# Designing a minibinder for a DUF7674 protein

The target is a DUF7674 domain-containing protein from Zooshikella ganghwensis.

Target sequence: MSQSEFVYKLLSVCGGISSRWAGHLEFWEGEEAGHYNDMAVIVSYVVDSRVNNATDEFEVIFAIVEDAVNSSIRDTSELAIIGFLEGILLVGSHKGLTSKDFNDWLGVASNKSILELEQYFEGNT

Starting binder sequence: MSSSIFEFLFRARLKQYISVVKSLKKAARKLRRSGVNAEIAEEIEELLDEMEEYAEELLEEEEE

Modelled complex:
């Protein structure tokens, strides 16, 4: 699965993201934002959805993320770990969330990546 | 702490950093185009250009 396929798969299951995504495209005026900037929009949507307890889509969202973390395409697994998983931890922390607020949906590889990221943050704070 | 995990995180984080710099440059360009605080926006664009170039050089070294 490529980075583009990963981003578009997530968009297809984020039923409430369309206005955010339209604003994102408008900001870039037809230029490519890049996959990390694309992912930041999805991260913001997922974090806000968790804050509002709107988690009906999360089973499918996090299953797609798990597949991306396990991808043989290095750039795709990087985007899943740093773009998405680290993203929801960092953005979520500003809204009172921790990794525990996502535990119900994390796959095995996603959970392992989160634990490694948390050890990194603790070692640097 | 694993050195391979650190190298993986560093390269991916550098790509994320470059993406943030590009978005800030886009915002500064739009501000300069609006005419409001255009001189400050231009100075910010120039700084962000330098930051992006340096980060891209570091990324090329990591991809050796």

All structures and binding effects described here are computed predictions rather than measurements.

## Round 1

How does L9I + A12G, in the binder's first helix, compare with the starting design?

Result: It comes out ahead in the prediction and becomes the reference, the best design so far, on which new substitutions are made. Binder Ile9 still rests against target Leu117 and Tyr120 but leaves Ile82, while Gly12 largely gives up alanine's contact with target Glu78 and Ile82. The missing methyl may let the helix settle differently, since binder Lys15 now lies against target Glu78.

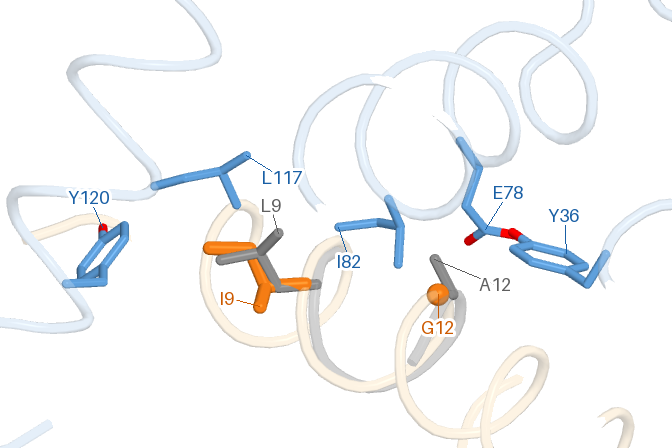
L9I + A12G near target Glu78, Ile82, Leu117 and Tyr120, with old side chains gray, new ones orange and target residues blue. Dashes in these pictures mark polar contacts in a single prediction; only those that persist from model to model count as bonds in the text.

## Round 2

What does K22R + S23Y do farther along that helix?

Result: Predicted binding is about the same, so the reference stays. Binder Tyr23 covers target Phe27 and Trp28, which serine only grazed, while Arg22, like lysine, hardly reaches Trp28. The added aromatic contact brings no evident benefit.

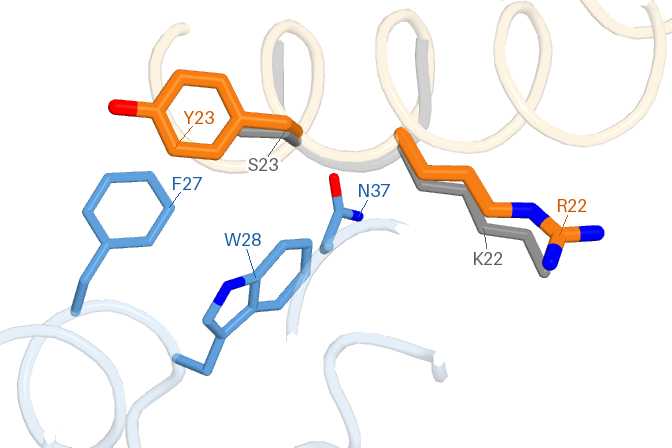
K22R + S23Y beside target Phe27, Trp28 and Asn37.

## Round 3

How does Q16K + S23Y fare?

Result: The pair comes out level in the prediction and is not kept. Binder Lys16 retains glutamine's contact with target Tyr36, adds a salt bridge to Glu86, and both touches Ile82 and hydrogen-bonds to its backbone. Tyr23 again meets target Phe27 and Trp28. These favorable-looking contacts leave the tie unexplained.

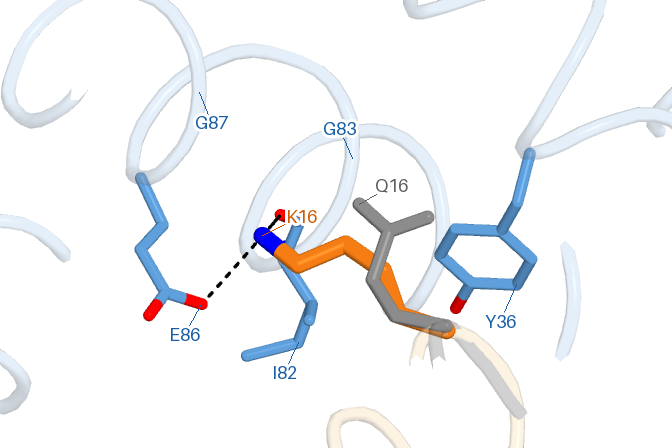
Q16K near target Tyr36, Ile82 and Glu86.

## Round 4

What follows from R13G + V20A + A27P, all in the first helix?

Result: The set is predicted to impair binding severely and is dropped. Binder Gly13 loses arginine's salt bridge to target Glu86 and its contact with Phe121, while position 20 stays marginal. Pro27 still touches target Phe27, but binder Lys30 loses its hold on that residue. Proline and glycine both tend to destabilize helices, a plausible cause.

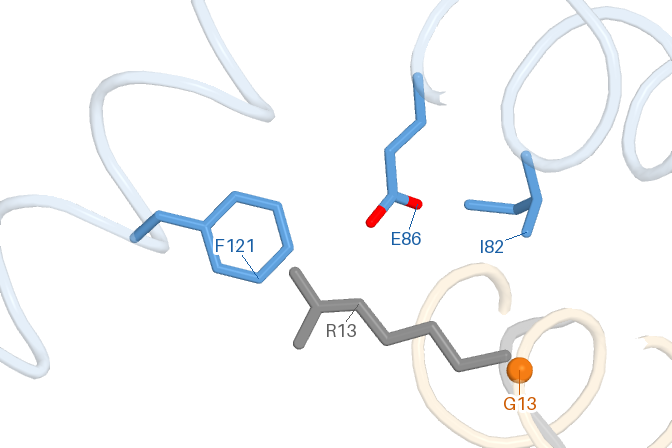
R13G near target Ile82, Glu86 and Phe121.

## Round 5

What is the effect of M1F + S19F?

Result: This design falls behind in the prediction, and the reference stands. In the binder's opening loop, Phe1 adds target Gln119 to methionine's contact with Tyr120. On the helix, Phe19 keeps the backbone hydrogen bond to target Asn37 and presses against Ala33, Gly34 and Tyr36. The ring may be too bulky there.

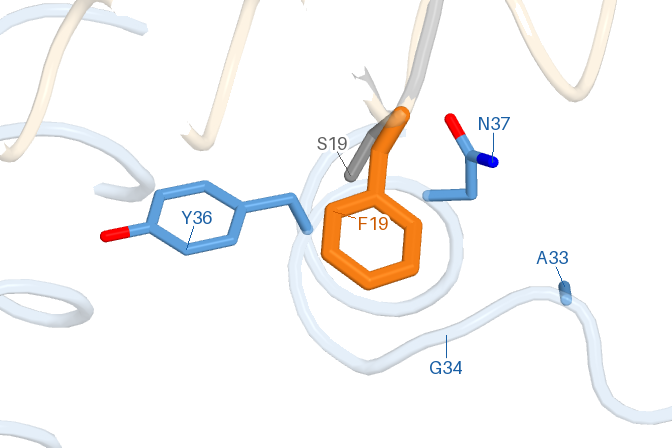
S19F beside target Ala33, Gly34, Tyr36 and Asn37.

## Round 6

Where does I5V + S23Y + K30N leave the design?

Result: Predicted binding hardly moves, and nothing is carried forward. Binder Val5 sits closer to target Glu116, and Tyr23 again covers Phe27 and Trp28. Binder Asn30 gives up lysine's hydrogen bond to the target Phe27 backbone, so that bond may be dispensable, or its loss may be offset.

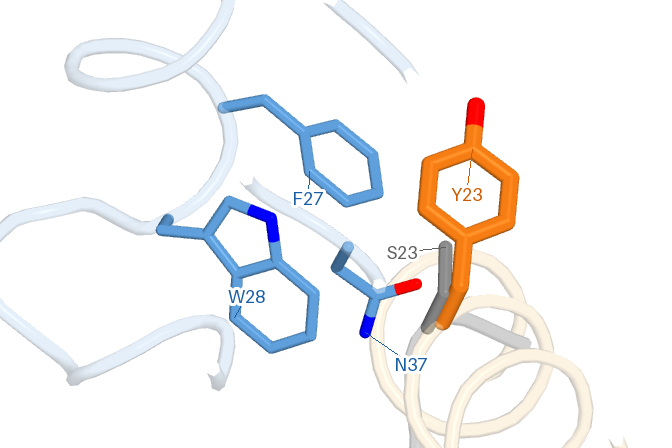
S23Y near target Phe27, Trp28 and Asn37.

## Round 7

How does R13Y + K26R + A27L compare with the reference?

Result: It comes out far behind in the prediction and is discarded. Binder Tyr13 trades the salt bridge with target Glu86 for a hydrogen bond. Arg26 keeps lysine's bridges to target Glu29 and Glu31 and bonds to the Phe27 backbone, which binder Lys30 stops doing. Leu27 touches target Phe27 as alanine did and might crowd it, but the contacts do not account for so large a loss.

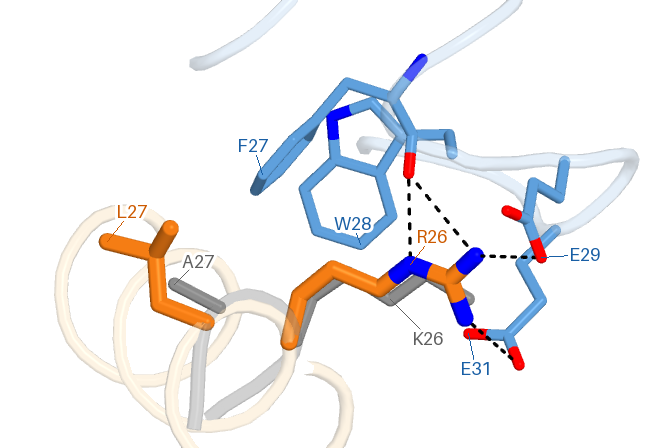
K26R + A27L beside target Phe27, Trp28, Glu29 and Glu31.

## Round 8

What happens with M1E + R11Q + K30E?

Result: The combination is predicted to impair binding and is set aside. Binder Glu1 loses methionine's contact with target Tyr120. Gln11 exchanges salt bridges to target Asp75 and Glu78 for a hydrogen bond to Arg74. Binder Glu30 lets go of target Phe27 and puts a negative charge near Glu29, a repulsion that probably contributes.

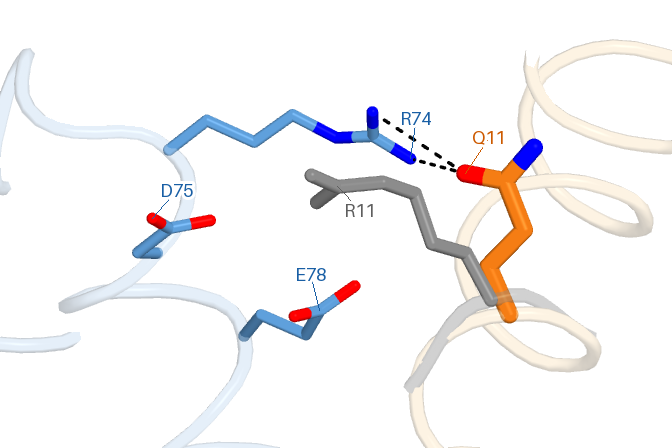
R11Q near target Arg74, Asp75 and Glu78.

## Round 9

What does S2K + F8N + K26R change?

Result: The design comes out behind in the prediction, leaving the reference in place. Binder position 2, in the loop, makes no lasting contact either way. Asn8 hydrogen-bonds to target Arg74 but abandons the surface that phenylalanine covered on Glu78 and Ile81, a likely cost. Arg26 keeps its salt bridges, though binder Lys30 again loses its bond to target Phe27.

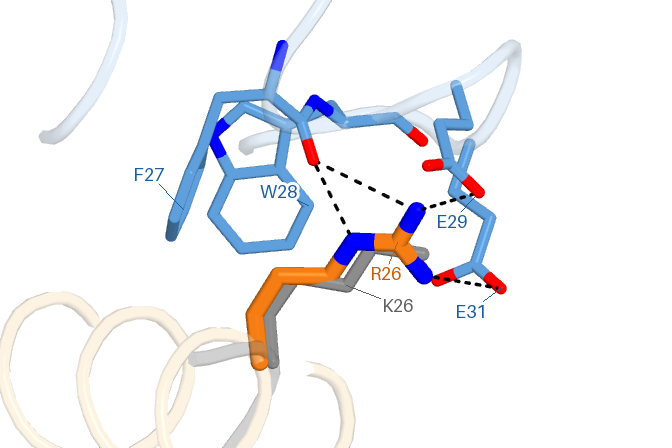
K26R among target Phe27, Trp28, Glu29 and Glu31.

## Round 10

How does the binder respond to Q16E + K22N + K30E?

Result: Predicted binding is greatly impaired, and the set is dropped. Binder Glu16 still touches target Tyr36 but sits near Glu86, while Glu30 again faces Glu29. Asn22 remains peripheral. Placing acids beside the target's own acids probably explains much of the loss.

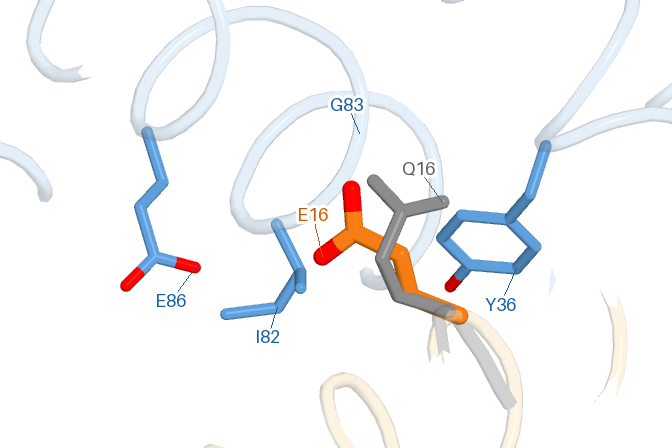
Q16E near target Tyr36, Ile82 and Glu86.

## Round 11

What comes of K15N + K26H?

Result: The pair lands far behind in the prediction and is not kept. Binder Asn15 still touches target Tyr36 but loses lysine's salt bridges to Asp75 and Glu78. His26 stays against target Phe27 and Trp28 but loses those to Glu29 and Glu31. Charge pairing appears important, though the two sites' shares cannot be separated.

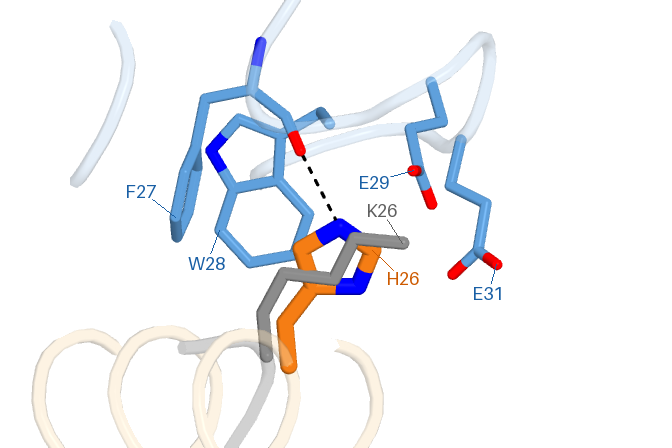
K26H beside target Phe27, Trp28, Glu29 and Glu31.

## Round 12

How does F6E + G12A fare?

Result: It is predicted to impair binding, so the reference holds. Binder Glu6 still meets target Tyr120, now with a charged group instead of a ring. Restoring Ala12 recovers contact with target Glu78 and Ile82, while binder Lys15 no longer lies against Glu78. This mirrors round 1 and suggests glycine fits better, although Glu6 could be responsible.

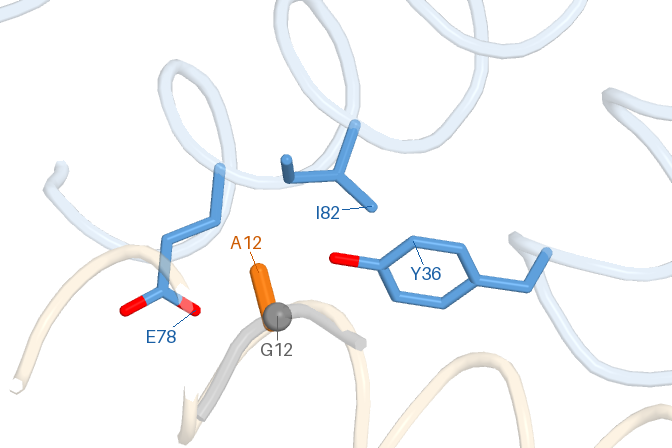
G12A near target Tyr36, Glu78 and Ile82.

## Round 13

What is the effect of M1Y + S19Y + S23I?

Result: The design falls far behind in the prediction and is discarded. Binder Tyr1 loses contact with target Tyr120. Tyr19 spreads over target Ala33, Gly34, Tyr36 and Asn37, and Ile23 fills in against Phe27, Trp28 and Asn37. As in round 5, a ring at position 19 accompanies a setback, suggesting limited room.

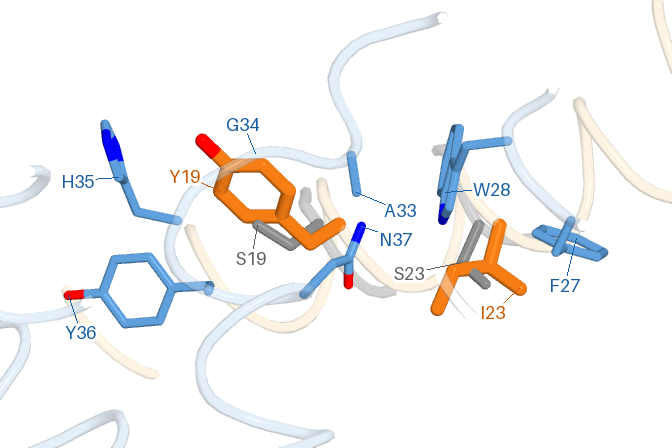
S19Y + S23I near target Phe27, Trp28, Ala33, Gly34, Tyr36 and Asn37.

## Round 14

What does F8L + R11K do?

Result: The prediction is essentially unchanged, as is the reference. Binder Leu8 covers target Glu78 and Ile81 as phenylalanine did, and also reaches Ile82. Lys11 loses arginine's salt bridges to target Asp75 and Glu78, but also its unfavorable closeness to Arg74. Those effects may cancel.

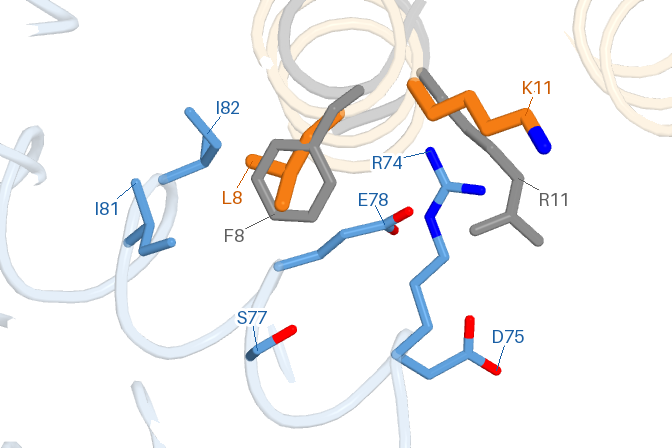
F8L + R11K near target Arg74, Asp75, Glu78, Ile81 and Ile82.

## Round 15

Where does M1Y + I5V + R13E stand?

Result: It ties with the reference in the prediction and is not adopted. Binder Tyr1 only brushes target Gln119, while Val5 and Ile9 gain contact with Glu116. Glu13 replaces the salt bridge to target Glu86 with like charges in proximity. The tolerance is surprising, and suggests that losing this bridge does not by itself explain rounds 4 and 7.

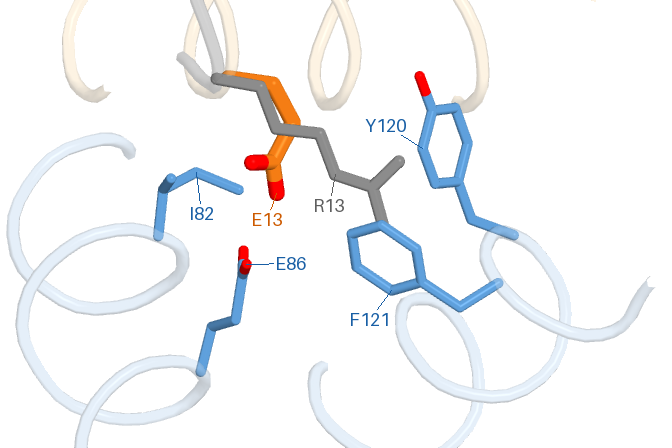
R13E near target Ile82, Glu86 and Phe121.

## Round 16

What follows from F10K + R11Q + Q16K?

Result: The set is predicted to improve binding and becomes the reference. Binder Lys10 grazes target Tyr120, where phenylalanine had no steady contact. Gln11 gives up its salt bridges but replaces repulsion from target Arg74 with a hydrogen bond. Lys16 again engages target Glu86 and the Ile82 backbone, and binder Ile9 and Arg13 close in on Ile82. Neither Q16K nor R11Q brought a gain with earlier partners, so the credit belongs to the combination.

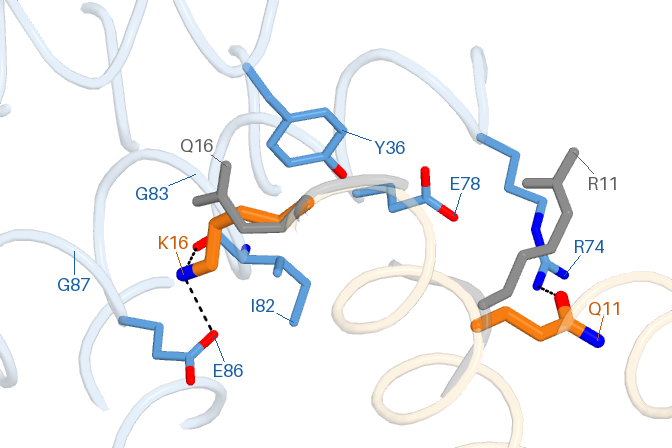
R11Q + Q16K near target Tyr36, Arg74, Glu78, Ile82 and Glu86.

## Round 17

How does F6E + K15M + K30E compare with this reference?

Result: It comes out far behind in the prediction and is dropped. Binder Glu6 loses target Tyr120, and Glu30 again sits near Glu29. Met15 touches target Tyr36 but cannot pair with Asp75 or Glu78. With Gln11 in place, that leaves both acids without a salt bridge, which is probably costly.

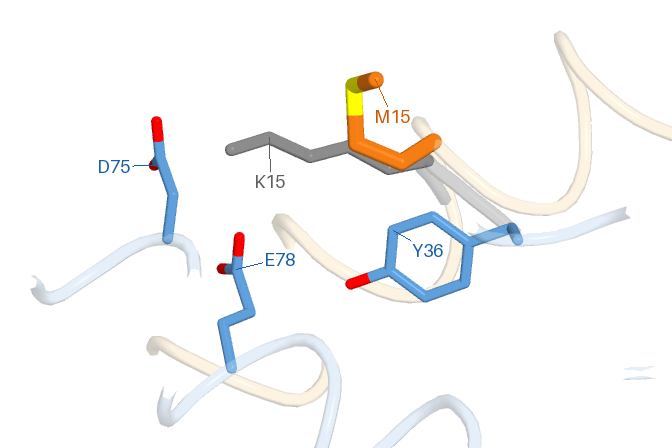
K15M near target Tyr36, Asp75 and Glu78.

## Round 18

What happens with F6V + S19A + K22R?

Result: The design comes out ahead in the prediction, and all three substitutions are kept. Binder Val6 only skims target Tyr120, Ala19 preserves the backbone hydrogen bond to Asn37, and Arg22 stays at the edge of Trp28. Binder Lys15 regains contact with target Tyr36. Alanine may steady the helix, but the contacts offer little explanation.

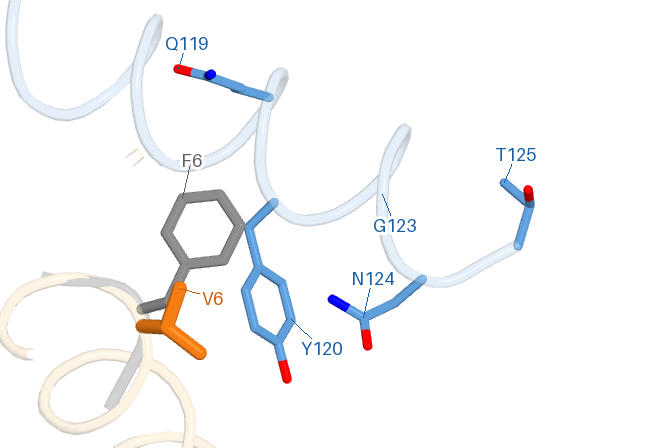
F6V near target Gln119 and Tyr120.

## What this target wants from a binder

The best design comes from round 18. It carries F6V + L9I + F10K + R11Q + A12G + Q16K + S19A + K22R and is far ahead of the start in the prediction.

Final binder sequence: MSSSIVEFIKQGRLKKYIAVVRSLKKAARKLRRSGVNAEIAEEIEELLDEMEEYAEELLEEEEE

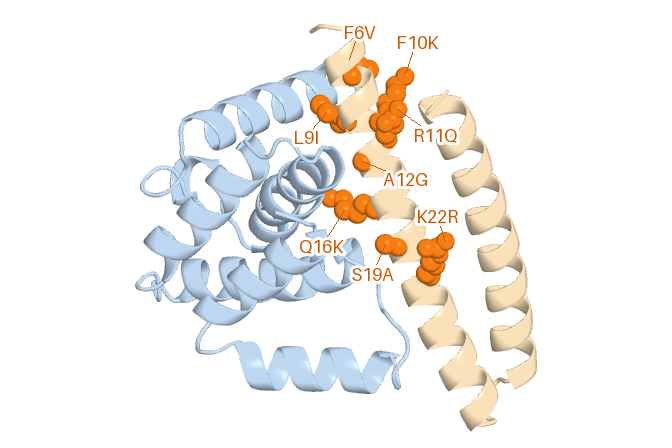
The final complex, with the target pale blue, the binder pale orange and side chains that differ from the start as orange spheres.

Because substitutions came in groups, preferences at single positions are inferences. The predictions favor a helix that presents positive charges to the target's acids: Lys15 to Asp75 and Glu78, Lys16 to Glu86, and Lys26 to Glu29 and Glu31. Binder Arg29, Lys30 and Arg33 surround that last pair, while neutral Gln11 suits target Arg74.

They also favor hydrophobic side chains at binder position 8 (phenylalanine or leucine), against target Ile81, and position 9 (isoleucine), against Ile82, Leu117 and Tyr120. Small residues appear to suit binder positions 12, 19 and 27, whereas added bulk at 23 shows no benefit.

The predictions argue against acids at binder positions 6, 16 and 30, rings at 19, asparagine at 8, proline or leucine at 27, and replacing Lys15 or Lys26.